Scientist: The target is the ATP synthase epsilon chain from an unclassified Candidatus Omnitrophota organism, and the binder is a 91-residue minibinder.

Target sequence: MSNFDLTVITPEGVIYDEKIDMVIVPGKEGGLGILSHHIPLISALKKGEIRIKKEEKRKKIEIEKGFMKVDKDGVEILIQTTVNSQQ

Starting design: GMFRASRRFTRAVKRWFRAKREGSPEAAALKAEIEALRDRMIRILRRLPGGAYYVEEEEEEEDEYEYGYYYLTEEDLPEMMRFLRRMVRRL

Computed backbone of the complex, before any changes:
């Protein structure tokens, strides 16, 4: 099973930092799927969901805007998602 | 280049959160490193032609070339620069 690191960072902290199988991000032209061995890429991300696949588990992270860097070691995503609630 | 700078930036930010949580004196040095890496990444972005995709060749640690694409439009470039500044300011 080929996996890679995914790190998602906000100004408030690191909200995801694990090895995963696949991530789908909201790219400019729609969902962009990243697997291991993806060619190095820096891309803008639009409002939408980051969808993470780790084995049989699925996780979603909603974002307003962000930037992604892919290299041979994994994926780094920077977002400015802030509060989720007024409570 | 940009890929190496971004990798260092992410690593420094992760260490900074830990240092800040622990009250470590390393926090100030890490913040300064993050600010320097922000400025380096911004300088790289300013030199990219707007609305273009590039292959950047760069020799790395193991004698292999590293290259990649910038999937950014002309409007994305100033936006990414503002994003980097805002993110570091909020840390």
């Amino acid at each position: 099973m080929s996996n890679f690191d995914l790190t998602v960072i906000t100004p408030e902290g690191v909200i995801y930092d694990e090895k995963i199988d696949m991530v789908i991000v909201p790219g400019k032209e729609g969902g962009l799927g990243i697997l291991s061995h993806h060619i190095p890429l820096i891309s803008a991300l639009k409002k939408g969901e980051i969808r993470i696949k780790k084995e049989e588990k699925r996780k979603k992270i909603e974002i307003e805007k962000g930037f992604m860097k892919v290299d041979k070691d994994g994926v780094e995503i920077l977002i400015q998602t802030t509060v989720n609630s007024q409570q | 280049g940009m890929f190496r700078a971004s990798r260092r930036f992410t690593r420094a930010v992760k260490r900074w959160f830990r240092a800040k949580r622990e009250g470590s004196p390393e926090a100030a040095a890490l913040k300064a490193e993050i600010e320097a890496l922000r400025d380096r990444m911004i300088r790289i972005l300013r030199r990219l032609p707007g609305g273009a995709y590039y292959v950047e060749e760069e020799e790395e640690e193991e004698d292999e070339y590293e290259y990649g694409y910038y999937y950014l439009t002309e409007e994305d470039l100033p936006e990414m620069m503002r994003f980097l500044r805002r993110m570091v300011r909020r840390l």

How does this design sit on the target?

Colleague: Its first helix runs across the target's strands, with binder Phe3 against target Pro40, Leu41, Ile42 and Lys69, and binder Phe17 against target Glu12, Gly13 and Val14. Its second strand makes backbone hydrogen bonds to target Pro40 and Ile42, and its third helix covers target Pro11, Phe67 and Leu78. All the structures and changes in binding we discuss are computed, not measured.

Scientist: We take that as the baseline and replace it whenever a step improves on it. After the binder mutation Phe9Tyr, does it bind more or less avidly?

Colleague: Less avidly, by the prediction. In the first helix, Phe9 only grazes target Leu78, whereas tyrosine rests against it. The added hydroxyl may be poorly suited to these nonpolar surroundings, though the contacts alone don't explain the loss.

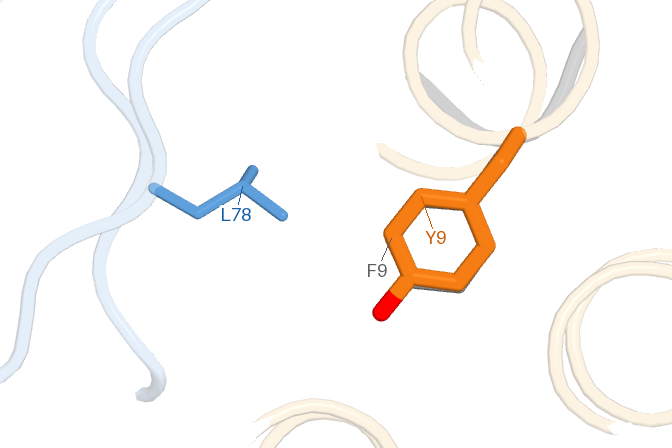
Phe9Tyr beside target Leu78, with the old side chain gray, the new one orange and the target's residues blue. These views use one predicted model apiece and draw its polar contacts as dashes; the text follows the consensus of the predictions, so the two can differ.

Scientist: With Tyr71Ile, Asp76Asn and Arg90Thr, would the binder hold on more firmly?

Colleague: No, it is predicted to hold less firmly. On the second strand, Ile71 gives up tyrosine's hydrogen bond to target Glu29 but adds a backbone bond to target Ala44. In the third helix, Asn76 and Thr90 lose the salt bridges to target Lys28 and Glu12, respectively. Removing those charge pairs may contribute, but this step can't separate the mutations.

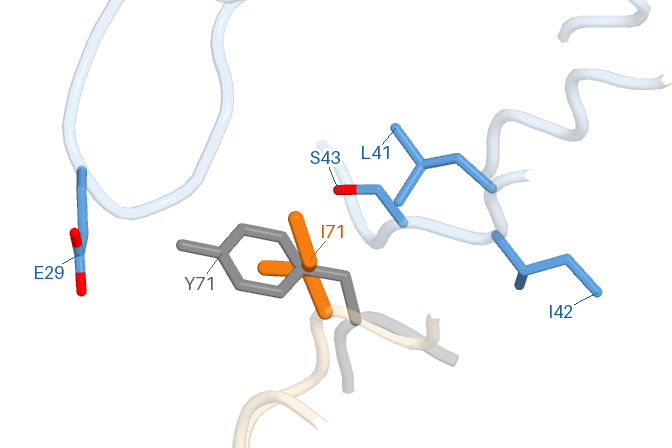
Tyr71Ile with target Glu29, Leu41, Ile42 and Ser43.

Scientist: If Phe9Trp, Phe83Leu and Met87Leu are made, does binding suffer?

Colleague: No, it is expected to hold steady, so the baseline stays. Trp9 leans on target Leu78. In the third helix, Leu83 keeps phenylalanine's partners and adds target Pro11, while Leu87 retains Pro11 but loses target Ile9, Thr10 and Leu78. All three remain hydrophobic, and the gains may offset the losses.

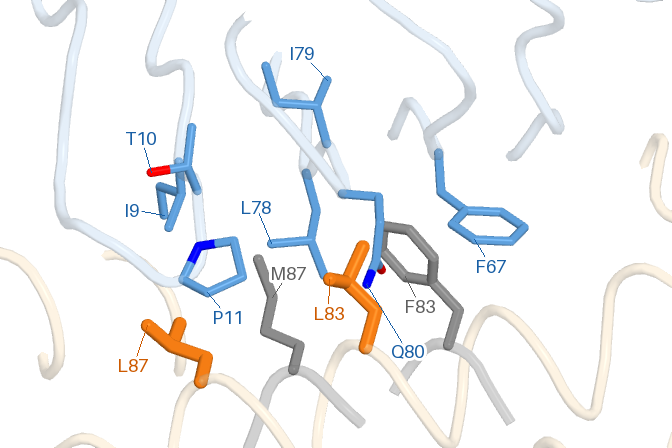
Phe83Leu and Met87Leu with target Ile9, Pro11, Phe67 and Leu78.

Scientist: Is the Leu72Lys variant a stronger or a weaker candidate?

Colleague: Weaker, as modelled. Leu72, in the loop after the second strand, nestles against target Ser43, Ala44 and Phe67. Lysine finds no lasting partner, and binder Ser6 also loses its hydrogen bond to target Glu76. A charged side chain probably suits this largely nonpolar patch poorly.

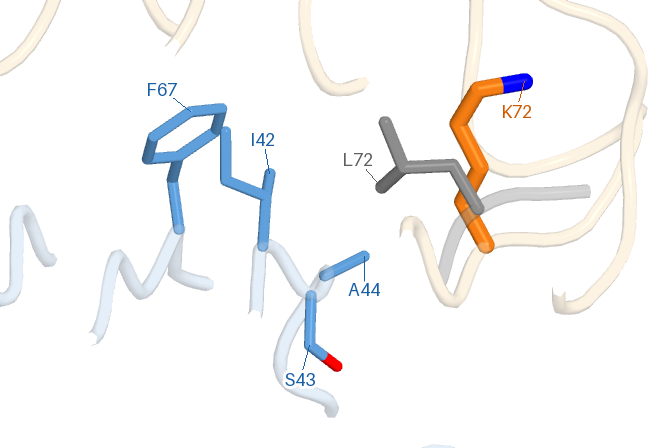
Leu72Lys with target Ile42, Ser43, Ala44 and Phe67.

Scientist: Is binding lower or higher after Phe3Leu, Glu66Lys and Arg90Phe?

Colleague: Predicted binding is much lower. Leu3 loses target Leu41 while keeping the ring's other partners. Phe90 still meets target Pro11 but cannot form arginine's salt bridge to target Glu12. On the second strand, Lys66 removes a negative charge near target Asp71, yet makes no stable contact itself. The lost packing and charge pair may outweigh that relief.

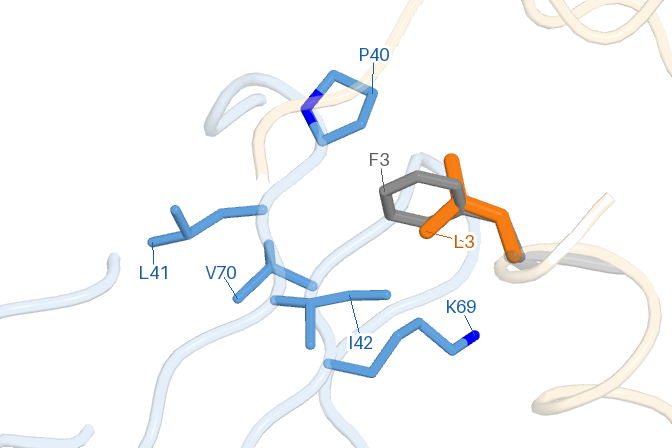
Phe3Leu with target Pro40, Leu41, Ile42 and Lys69.

Scientist: After Phe9Ala, Tyr70His and Glu79Leu, does it bind more or less avidly?

Colleague: Far less avidly, according to the prediction, which can't place the binder reliably. In the baseline, Phe9 skims target Leu78, Tyr70 on the second strand lies against target Ile42, and Glu79 in the third helix forms a salt bridge with target Lys65. Leucine cannot keep that bridge, and alanine might leave a cavity, but there are no dependable new contacts to check.

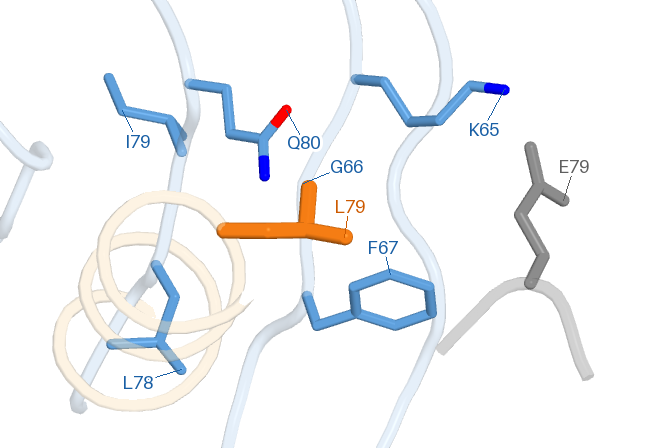
Glu79Leu, laid onto the earlier design's pose, with target Lys65, Phe67 and Gln80.

Scientist: Would Leu72Met make the binder hold on more firmly?

Colleague: No, about as firmly as before in the model, so the starting design remains the baseline. Methionine keeps target Ser43 and trades target Ala44 and Phe67 for Ile42. Unlike lysine, it stays on the surface, presumably because it is hydrophobic. Binder Ser6 loses its hydrogen bond here too, so that loss alone is unlikely to explain the lysine result.

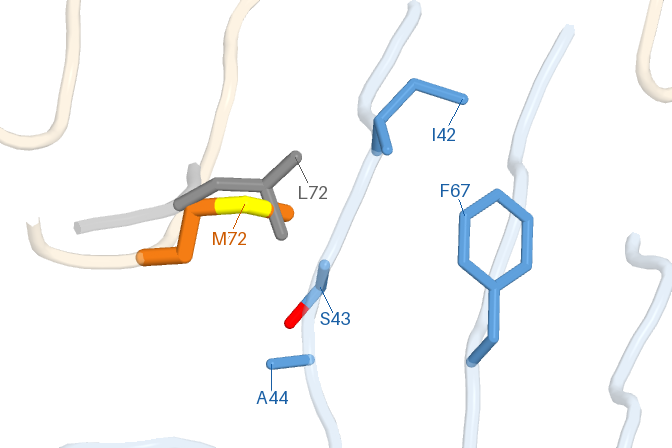
Leu72Met with target Ile42, Ser43, Ala44 and Phe67.

Scientist: If Met87Phe is made, does binding suffer?

Colleague: No, predicted binding actually improves, and this becomes the baseline. Phenylalanine touches the same target residues as methionine: Ile9, Thr10, Pro11 and Leu78. A broad, rigid ring may fill that patch better than a flexible chain. Contacts also shift elsewhere: target Phe67, for example, gains binder Met2 and Ser6 and loses binder Leu72.

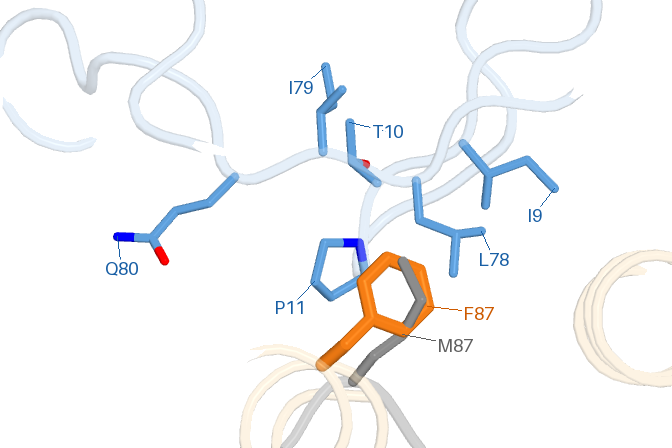
Met87Phe with target Ile9, Thr10, Pro11 and Leu78.

Scientist: Does adding Thr10Val, Tyr71Gln and Phe83Asp give a stronger or a weaker candidate?

Colleague: Stronger, as computed, and all three join the baseline. In the first helix, Val10 keeps threonine's packing against target Ile9 and Glu76 without the hydrogen bond. Gln71 gives up tyrosine's packing, retains the backbone bond to target Ile42 and adds a backbone hydrogen bond with target Ser43. Asp83 leaves target Phe67 and Leu78, gaining a salt bridge to target Lys65 and a backbone hydrogen bond with target Gln80. The polar links may repay the lost packing, but the credit belongs to the set.

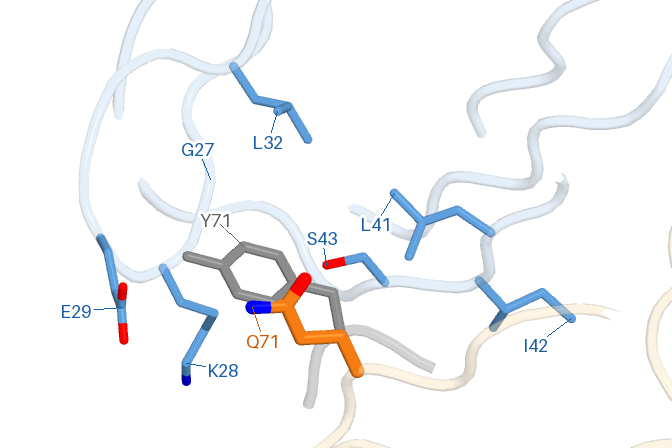
Tyr71Gln with target Leu32, Leu41, Ile42 and Ser43.

Scientist: Is binding lower or higher after Ser6Thr, Leu72Met and Leu84Tyr?

Colleague: Much lower in the prediction, with no trustworthy arrangement of the complex. In the baseline, Ser6 in the first helix touches target Phe67 and Lys69, Leu72 covers target Ile42 through Ala44, and Leu84 in the third helix hardly reaches target Leu78 and Gln80. Leu72Met alone is tolerated in the starting design, which casts suspicion on the branched threonine, the bulky tyrosine or the combination.

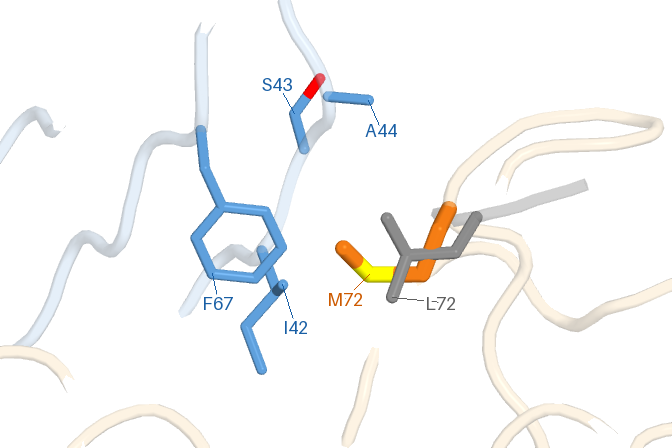
Leu72Met beside target Ile42, Ser43, Ala44 and Phe67.

Scientist: After Phe17Arg, does it bind more or less avidly?

Colleague: Far less avidly, the model suggests, and its placement becomes uncertain. Phe17 lies over the target's turn from Pro11 to Val14. A flat, nonpolar ring probably covers that turn in a way flexible, charged arginine cannot, even with target Glu12 nearby.

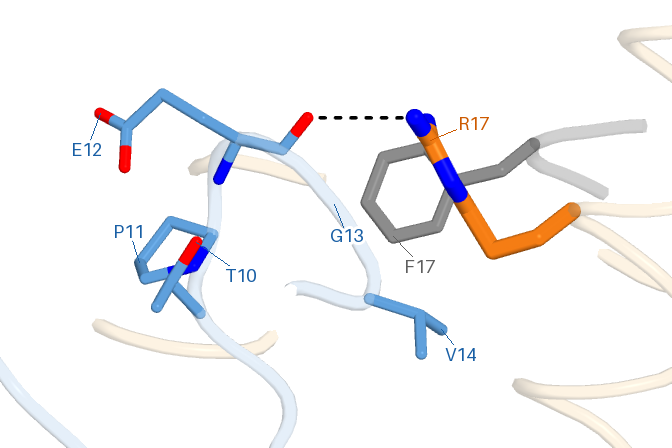
Phe17Arg with target Pro11, Glu12, Gly13 and Val14.

Scientist: With Val10Gln, Tyr54Leu and Gln71Thr, would it hold on more firmly?

Colleague: No, far less firmly by the prediction, which finds no convincing docking. Baseline Val10 sits against target Ile9 and Glu76, where a longer, polar glutamine may fit badly. Gln71 bonds to target Ile42 and Ser43. Tyr54, on the first strand, has no persistent target contact, so any effect there might come through the binder's fold. The cause remains unresolved.

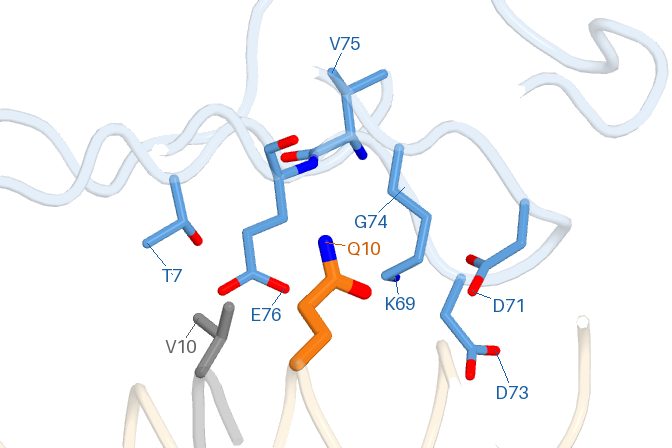
Val10Gln with target Thr7, Lys69 and Glu76.

Scientist: If Phe3Met, Phe17Leu and Arg86Phe are made, does binding suffer?

Colleague: Yes, it is expected to suffer badly. Met3 keeps the same target partners, and position 86 in the third helix only brushes target Gln80 either way. Leu17, however, retains just Gly13 of the target's turn. Together with the arginine result, that suggests the ring at 17 matters, although this step doesn't isolate it.

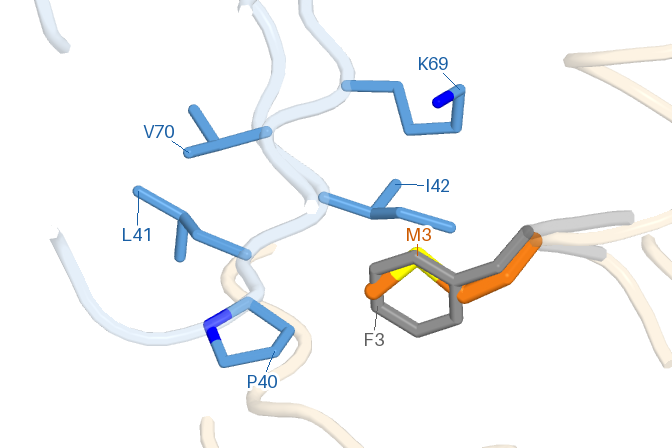
Phe3Met with target Pro40, Leu41, Ile42 and Lys69.

Scientist: Is a variant with Tyr70Phe, Met80Tyr and Phe87Ile a stronger or a weaker candidate?

Colleague: Much weaker, as modelled, and its position on the target is unclear. In the baseline, Tyr70 meets target Ile42, Met80 in the third helix meets target Phe67, and Phe87 covers target Ile9 through Pro11 and Leu78. Isoleucine removes a favored ring, tyrosine might crowd position 80, and position 70 loses a hydroxyl. Any of these could contribute.

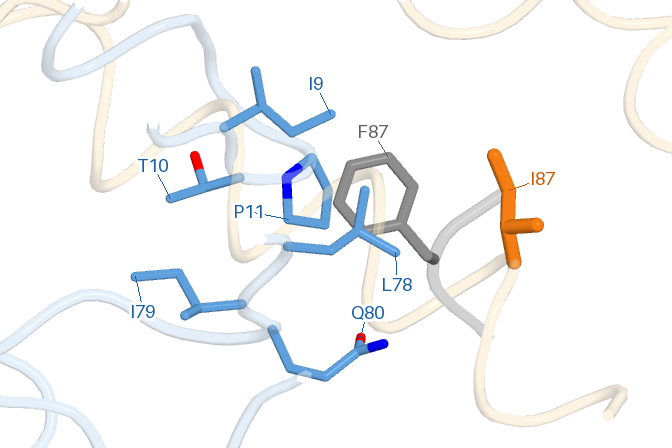
Phe87Ile, laid onto the earlier design's pose, with target Ile9, Thr10, Pro11 and Leu78.

Scientist: Is binding lower or higher after Ser6Trp, Met80Leu and Asp83Met?

Colleague: Predicted binding is higher, and all three enter the baseline. Where serine touches target Phe67 and Lys69, Trp6 also reaches target Ile42, Met68, Glu76 and Leu78. Leu80 keeps methionine's contact with target Phe67. Met83 surrenders the salt bridge to target Lys65 and settles against target Phe67, Leu78 and Gln80. Together they plausibly bury more of the target's hydrophobic face.

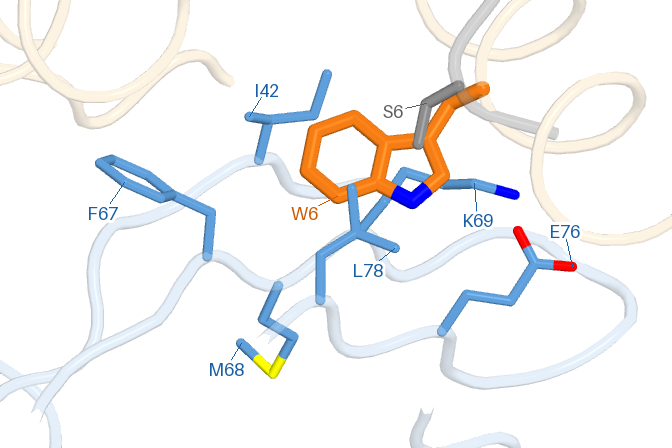
Ser6Trp with target Ile42, Phe67, Met68, Lys69, Glu76 and Leu78.

Scientist: After Glu79Asp, does it bind more or less avidly?

Colleague: Less avidly, as computed, so glutamate stays. Both side chains pair with target Lys65 and touch target Phe67, so the local contacts don't explain it. The shorter aspartate may nudge the binder: its Arg7 switches from target Asp71 to Asp73, and its Phe17 loses target Val14.

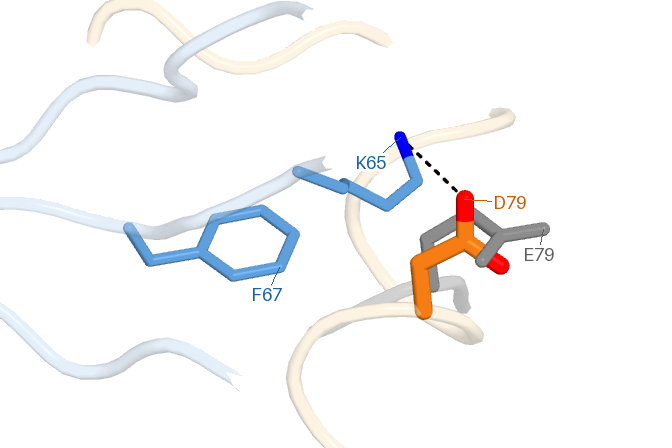
Glu79Asp with target Lys65 and Phe67.

Scientist: Which design is best overall?

Colleague: The one that differs from the start by Ser6Trp, Thr10Val, Tyr71Gln, Met80Leu, Phe83Met and Met87Phe. It is predicted to bind far better than the starting design, with a confidently modelled interface.

Final design: GMFRAWRRFVRAVKRWFRAKREGSPEAAALKAEIEALRDRMIRILRRLPGGAYYVEEEEEEEDEYEYGYYQLTEEDLPELMRMLRRFVRRL

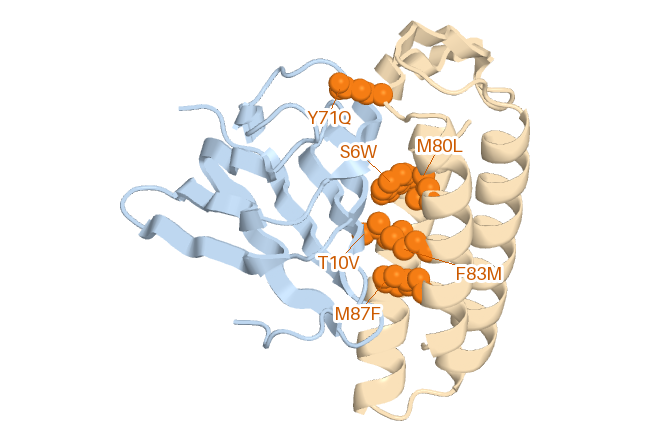
The whole final complex, with the target pale blue, the binder pale orange and the side chains that differ from the start as orange spheres.

Scientist: So what does this target want from a binder?

Colleague: The predictions favor hydrophobic cover over target Ile9, Pro11, Ile42, Phe67 and Leu78, alongside a binder strand whose backbone pairs with target Pro40 and Ile42. On the binder, single mutations support phenylalanine at 17 and 87, a nonpolar side chain at 72, and glutamate over aspartate at 79, opposite target Lys65. Grouped mutations give less direct support for Trp6, Val10, Gln71 and Leu80, and for keeping Phe3, Arg90 and the bridge from Asp76 to target Lys28. Binder position 83 is more permissive, with both aspartate and methionine appearing in improved designs.

The predictions argue against arginine at 17, lysine at 72 and tyrosine at 9. Removing the salt bridges around the rim also looks risky, though the one at 83 is given up in an improved design that adds hydrophobic packing.